# A nanobody against a tryptophan-bearing loop of a cyanobacterial nuclease

A tryptophan, flanked by an aspartate and a phenylalanine, sits in a loop of the target, a nuclease from Cyanophyceae. The binder is a nanobody that meets this loop and its glutamate-rich surroundings. Nothing here is tested at the bench: all structures and effects on binding are computed.

Target sequence: MRMNPQSADLLTQLQAATAGLLWLSEMDAPFQVKHWSYPADTPLTTEALLQLTKQPPNALVKALAVDDFFAGATEDQDWFGEEEKAIAARYRELVALLKQHLSDLTVYQVGEVTLDIYVVGRTPEGELVGLATQASET

Starting nanobody: QVQLVESGGGLVQAGGSLRLSCAASGSSFIPYAMGWYRQAPGKQRDFLAVIRIGGRTNYADSVKGRFTISRDNAKNTAYLQMNSLKVEDTAVYYCAASDRSEWEMGYWGQGTQVTVSS

Backbone model:
Amino acid sequence: MRMNPQSADLLTQLQAATAGLLWLSEMDAPFQVKHWSYPADTPLTTEALLQLTKQPPNALVKALAVDDFFAGATEDQDWFGEEEKAIAARYRELVALLKQHLSDLTVYQVGEVTLDIYVVGRTPEGELVGLATQASET
Amino acid sequence: QVQLVESGGGLVQAGGSLRLSCAASGSSFIPYAMGWYRQAPGKQRDFLAVIRIGGRTNYADSVKGRFTISRDNAKNTAYLQMNSLKVEDTAVYYCAASDRSEWEMGYWGQGTQVTVSS
Repeated sequence: MRMNPQSADLLTQLQAATAGLLWLSEMDAPFQVKHWSYPADTPLTTEALLQLTKQPPNALVKALAVDDFFAGATEDQDWFGEEEKAIAARYRELVALLKQHLSDLTVYQVGEVTLDIYVVGRTPEGELVGLATQASET
Repeated sequence: QVQLVESGGGLVQAGGSLRLSCAASGSSFIPYAMGWYRQAPGKQRDFLAVIRIGGRTNYADSVKGRFTISRDNAKNTAYLQMNSLKVEDTAVYYCAASDRSEWEMGYWGQGTQVTVSS
């Protein structure tokens, strides 16, 4: 077993942080923890993202800052009950965990009607780590 | 597009009751949450009550026990039953809704006036 202990620990933490958590849209989708093989110190291009995620090379890609993507999920709203407050707290913890361990965090939305969503960052060792989920847009 | 239309407002004496309705239209739009807010002259808009698609509710402390929110998902309509009304309940009442992708209330009705006389 060859492991970067810090990366293996992060993947375990991300799995725990996302267990049972759903990204809500016109559909509800779980998160999958991802590790992508990609050269350290090489900028992640749209073309490389599509290849790494096995998406069509002509798919539409939109990039968002991680805070912008999660803003609708991390802020308490005046109408929240205890369930919504707990879910928002889980999202705040998830974002904090991502920012604590990963740099260059970017959210990529791939597609048009059904979006494949990739939260991508780099470990200190340069590995690409993150999350995948889905959304449906009107 | 999504439209919210309130109805049921009017003049009522203190201690009385009113029932507000909010119809949401838009072809396949089913809100995740529908809620009621109110705004008295010179004051900020206040949260009152919310009901989620699964039926769970939450209420502001100021109206707990007097107001009841409900929804009919088949009609895409939310209702606010207001009992034991007080002069302090006088305000414009707004319906609001969120879609499934955002928890912030992104859709708002035009408002309906409720006036409670002593």

Residues are numbered sequentially along each chain, without an antibody numbering scheme. Each trial alters the best design so far and is compared with it.

## The Trp79 loop and its neighbours

The first trial changes the nanobody's methionine 105 to glutamine, in CDR3, where the methionine lies against target Trp79. Predicted affinity decreases sharply. The variant finds no reliable binding position, probably because a polar amide is a poor partner for the indole ring.

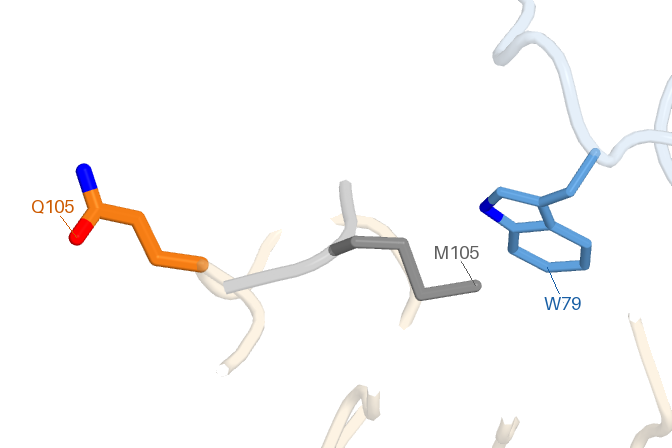
Methionine 105 to glutamine near Trp79, laid onto the earlier pose, with the old side chain gray, the new one orange and the target's residues blue. These views use one predicted model apiece and draw its polar contacts as dashes; the description keeps to bonds found in a majority of the models.

The second trial changes glutamate 102 to serine, a CDR3 residue that only grazes target Gly72. Predicted binding is essentially unchanged, and the substitution is set aside. The serine makes no lasting contact, so one marginal residue seems to replace another.

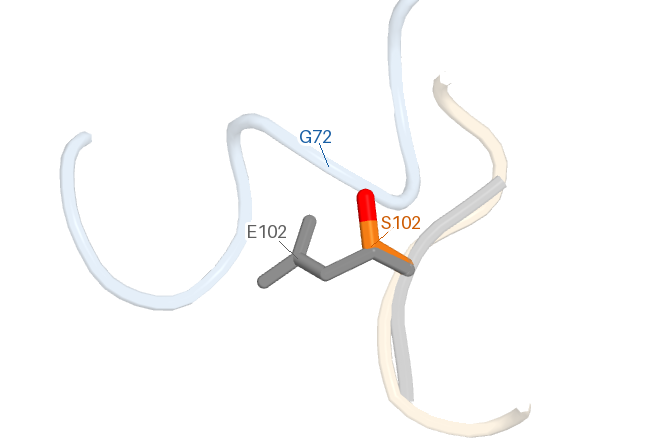
Glutamate 102 to serine, with target Gly72.

Next door, serine 101 brushes target Leu24 and Ser25, and the third trial changes serine 101 to tyrosine. Predicted affinity stays about level, so the serine remains. The ring rests on Ser25 but forms no hydrogen bond, and the added packing apparently counts for little.

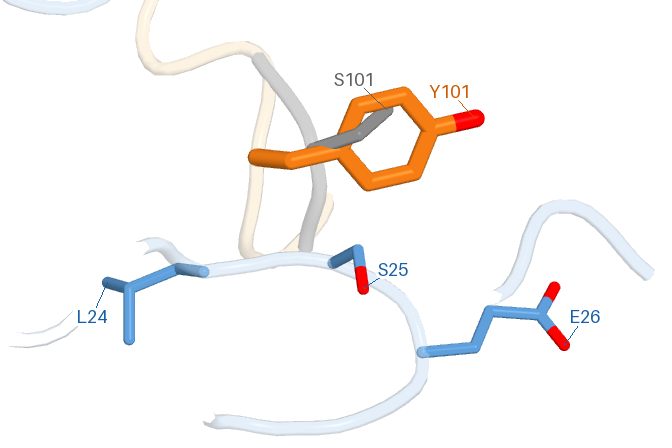
Serine 101 to tyrosine, with target Leu24, Ser25 and Glu26.

The fourth trial changes arginine 52 to leucine in CDR2. The arginine leans on target Trp79 and Glu84 and forms salt bridges with Glu83 and Glu84. Predicted binding is improved, and this becomes the best design so far. Leucine keeps the Trp79 contact, while the nanobody's Arg56, already paired with Glu83, takes up Glu84 as well. A compact nonpolar group probably suits the ring better, and a neighbour can supply the charge.

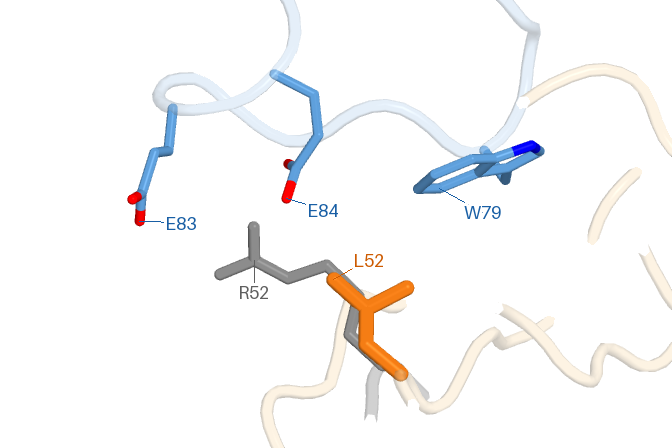
Arginine 52 to leucine, with target Trp79, Glu83 and Glu84.

The fifth trial combines tyrosine 32 to serine, leucine 52 to proline, arginine 56 to leucine and serine 101 to arginine. On the target, Tyr32 of CDR1 skims Leu24 and Trp79, Leu52 lies on Trp79, Arg56 pairs with Glu83 and Glu84, and Ser101 brushes Leu24 and Ser25. Predicted binding is greatly reduced. No dependable arrangement of the complex emerges. Disturbing ring packing and charge pairing together is a plausible cause, but no single substitution can be blamed.

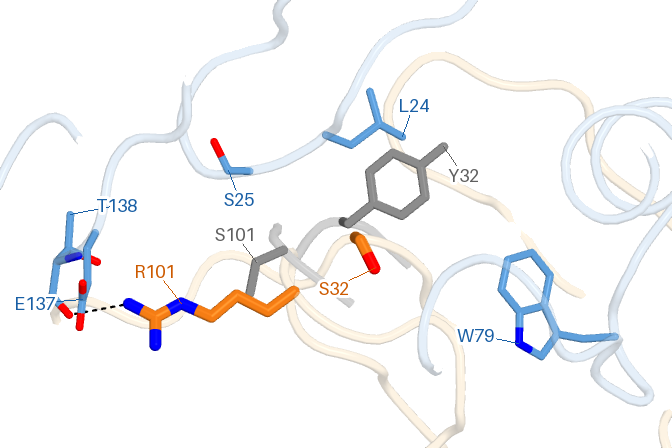
Serine 101 to arginine and tyrosine 32 to serine, with target Leu24, Ser25, Trp79, Glu137 and Thr138.

## The edge around Ser25 and Glu137

The sixth trial brings together isoleucine 30 to threonine, arginine 100 to proline, serine 101 to tyrosine and glutamate 104 to lysine. Ile30 has no stable contact, Ser101 still grazes target Leu24 and Ser25, and Glu104 rests on target Gln77. Arg100 lies along target Ser25 and Glu26, hydrogen-bonding to the Ser25 backbone and pairing with Asp28.

Predicted affinity increases, and all four are carried forward. Thr30 and Pro100 hold no steady contact, Tyr101 covers target Ser25 and Glu26, and Lys104 stays on Gln77. The nanobody's Trp103 also reaches target Ala73. Proline may stiffen CDR3, and lysine may suit the acidic surface, but the credit cannot be divided.

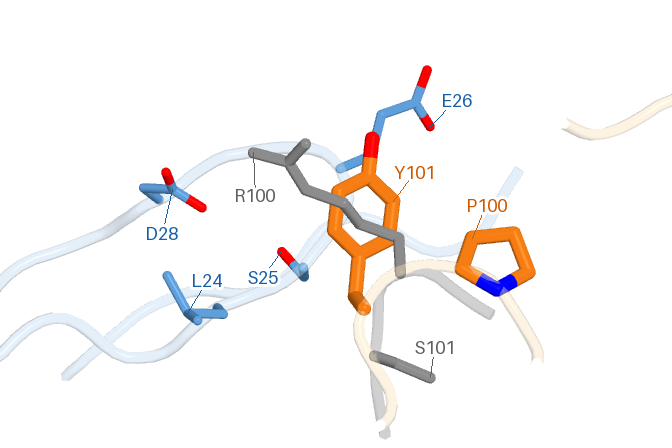
Serine 101 to tyrosine and arginine 100 to proline, with target Leu24, Ser25, Glu26 and Asp28.

The seventh trial changes tyrosine 101 to histidine, replacing the ring on target Ser25 and Glu26. Predicted binding is improved again, and the histidine is kept. It nestles against target Trp23, Ser25 and Glu137, with hydrogen bonds to Glu137 and the Leu24 backbone. The nanobody's Tyr32 also settles on Leu24 and Ser25, and its Ile53 on Glu26. The smaller ring, with its polar nitrogens, seems to reach partners that neither serine nor tyrosine engages.

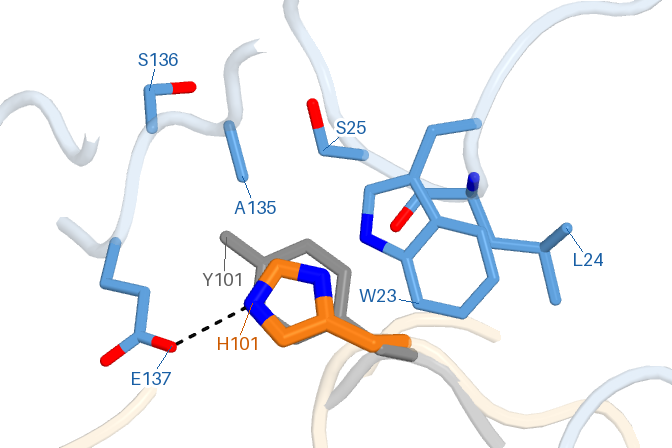
Tyrosine 101 to histidine, the old binder laid onto the new pose, with target Trp23, Leu24, Ser25 and Glu137.

In CDR1, the eighth trial changes phenylalanine 29 to tyrosine, at a position just in reach of target Thr138. Predicted affinity hardly moves, and phenylalanine stays. The tyrosine touches Thr138 just as lightly, and its hydroxyl finds no partner.

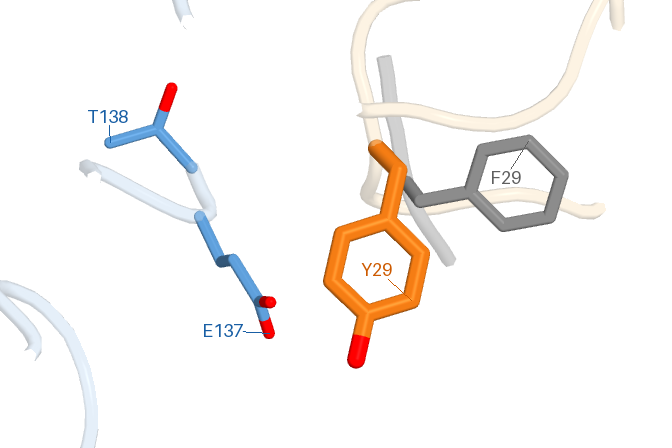
Phenylalanine 29 to tyrosine, with target Glu137 and Thr138.

The ninth trial changes threonine 30 to tyrosine, where the threonine now also skims target Thr138. Predicted binding is reduced. The tyrosine gains no stable contact, while the nanobody's Tyr32 leaves Ser25, Ile53 leaves Glu26, and His101 loses its bond to the Leu24 backbone. The bulky ring may unsettle this edge indirectly.

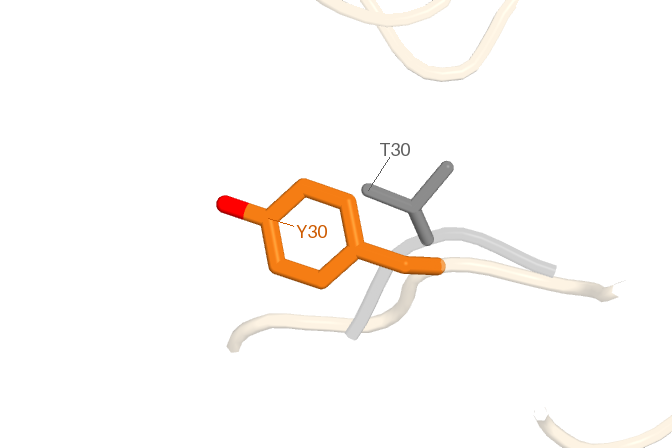
Threonine 30 to tyrosine, with the old binder laid onto the new pose.

## CDR2 and the acidic helix

The tenth trial changes leucine 52 to tryptophan, at the position resting on target Trp79. Predicted affinity decreases steeply. The new ring still meets Trp79 and even packs against and hydrogen-bonds to target Glu84, but the nanobody's Asn58 loses its own bond to Glu84, and Ile53 comes off Glu26. The indole is probably too large here, making its contacts at its neighbours' expense.

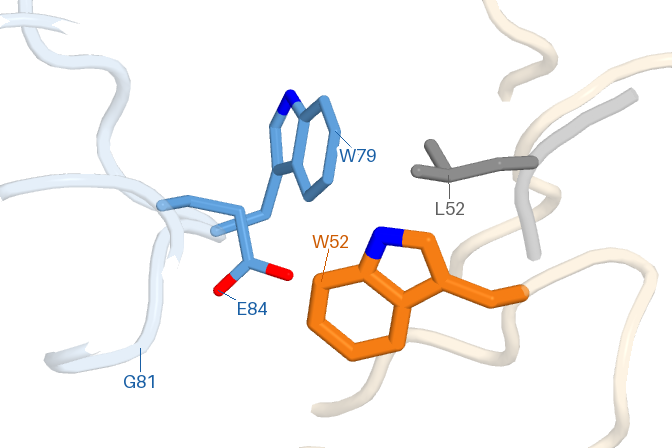
Leucine 52 to tryptophan, with target Trp79, Gly81 and Glu84.

The eleventh trial changes arginine 56 to proline. The arginine lies against target Glu83 and Glu84 and forms salt bridges with them. The result is reduced predicted binding. Proline makes no lasting contact, and the bond from the nanobody's Asn58 to Glu84 also goes. Either the lost charge or a constrained backbone could be responsible.

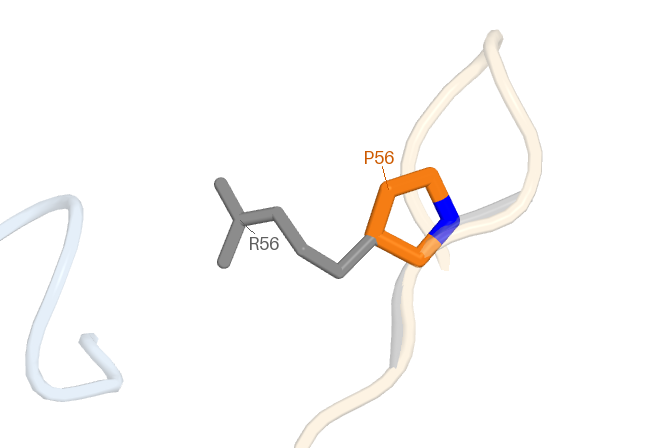
Arginine 56 to proline, with the old binder laid onto the new pose.

The twelfth trial changes arginine 56 to alanine, starting from the same salt bridges. Predicted affinity decreases here too. Alanine does not reach the glutamates, and the nanobody's Tyr32 and Ile53 slip off the target. Since alanine lacks proline's backbone restriction, the likely common cause is the loss of a long, positive side chain.

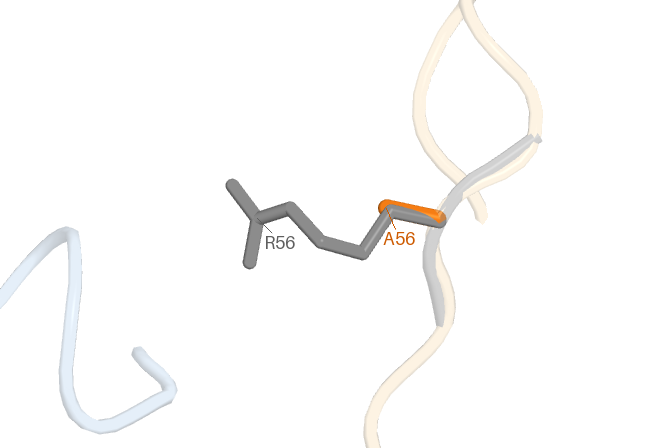
Arginine 56 to alanine, with the old binder laid onto the new pose.

## Around Trp79, Gly72 and Leu24

The thirteenth trial changes tryptophan 103 to phenylalanine in CDR3. The tryptophan lies among target Leu24, Ala73, Gln77, Trp79, Phe80, Glu84 and Ile87, with hydrogen bonds involving the backbone to Gly72, Ala73 and Trp79. Predicted binding is reduced. Phenylalanine holds on to Leu24, Trp79 and Phe80, including the Trp79 bond, but gives up the rest. The smaller ring seems to underfill the space.

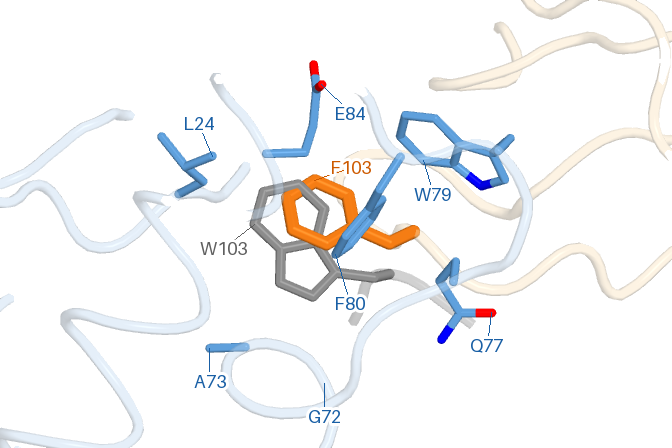
Tryptophan 103 to phenylalanine, with target Leu24, Gly72, Ala73, Trp79 and Phe80.

The fourteenth trial changes leucine 52 to serine, again where leucine meets target Trp79. Predicted affinity decreases. Serine leaves the ring and merely grazes Glu84, while the nanobody's Tyr32 shifts from Leu24 and Ser25 to Trp79 and Glu84. Taken with arginine and tryptophan, this suggests that the position needs a nonpolar side chain of moderate size.

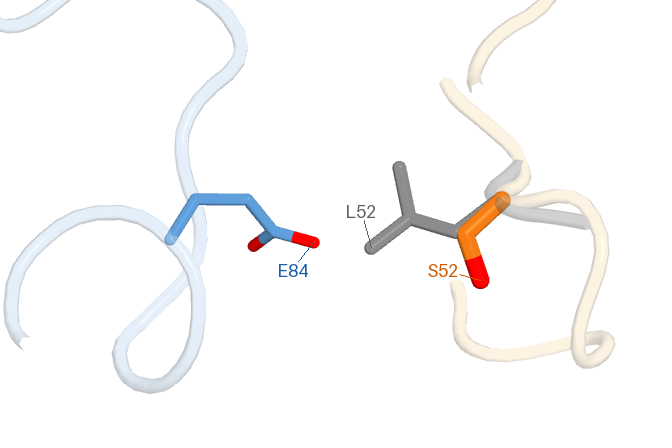
Leucine 52 to serine, the old binder laid onto the new pose, with target Glu84.

The fifteenth trial changes methionine 105 to leucine, another residue lying on target Trp79. Predicted binding is improved, and leucine is adopted. Its partner is the same, so the contacts alone do not explain the gain. Leucine may offer the nonpolar surface that glutamine lacks while being less flexible than methionine.

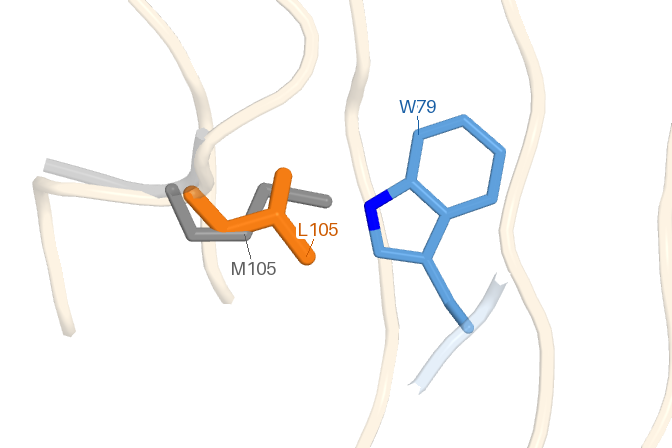
Methionine 105 to leucine, with target Trp79.

The sixteenth trial changes serine 28 to threonine, a CDR1 residue in faint contact with target Thr138. Predicted binding is about the same, and serine is retained. Threonine has no steady partner, as befits a peripheral position.

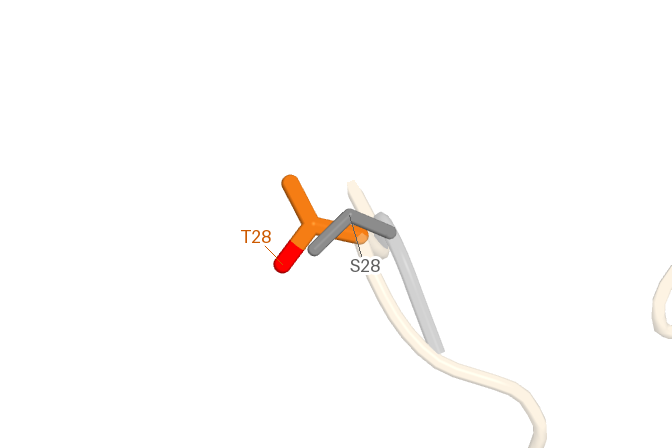
Serine 28 to threonine in the nanobody.

The seventeenth trial repeats glutamate 102 to serine, with the glutamate now lying firmly against target Gly72. This time predicted affinity increases, and the serine is carried forward. It keeps the Gly72 contact, so the contacts give no direct reason. Shedding a negative charge near an acidic target may matter only once this residue sits close, which would account for the earlier neutral result.

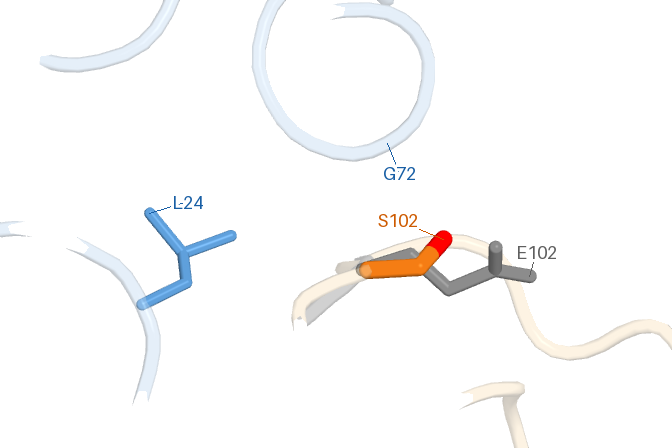
Glutamate 102 to serine, with target Leu24 and Gly72.

The eighteenth trial changes tyrosine 32 to tryptophan, where the tyrosine rests on target Leu24 and Ser25. Predicted binding is reduced. The tryptophan meets the same residues, leaving the loss unexplained, although its bulk may fit less comfortably.

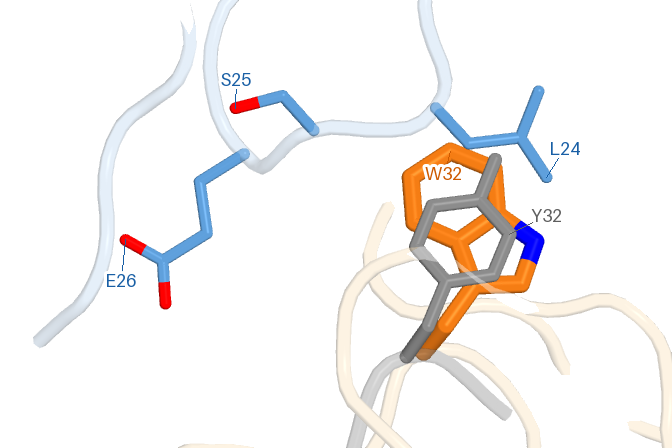
Tyrosine 32 to tryptophan, with target Leu24, Ser25 and Glu26.

## The interface as a whole

The best design overall comes from the seventeenth trial. It carries Thr30, Leu52, Pro100, His101, Ser102, Lys104 and Leu105, and its predicted binding is greatly improved over the start, with a confidently modelled interface.

Final nanobody: QVQLVESGGGLVQAGGSLRLSCAASGSSFTPYAMGWYRQAPGKQRDFLAVILIGGRTNYADSVKGRFTISRDNAKNTAYLQMNSLKVEDTAVYYCAASDPHSWKLGYWGQGTQVTVSS

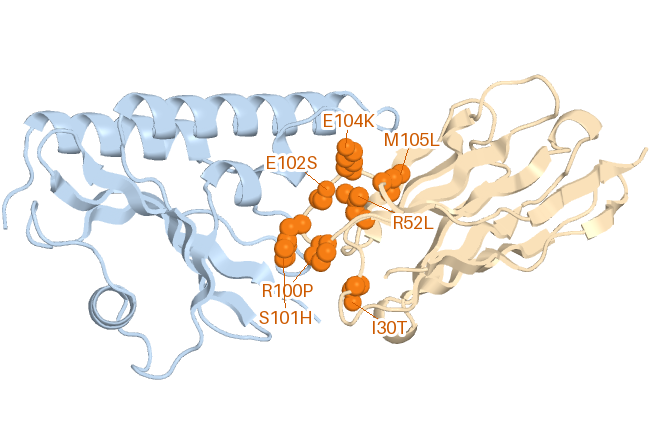
The whole final complex, with the target pale blue, the binder pale orange and side chains that differ from the start as orange spheres.

The predictions favor a nonpolar cradle for target Trp79, with leucines at nanobody positions 52 and 105 alongside the untested Phe47 and Val50. They favor tryptophan at 103, reaching target Leu24, Ala73 and Phe80, and arginine at 56, facing Glu83 and Glu84. At the edges they prefer histidine at 101 to bond with target Glu137 and the Leu24 backbone, tyrosine at 32 against Leu24 and Ser25, and a small neutral residue at 102 beside Gly72.

They disfavor polar side chains at 52 and 105, a smaller ring at 103 and short uncharged residues at 56. Extra bulk at 30, 32 or 52 is also predicted to weaken binding, even where, as at 52, it adds contacts.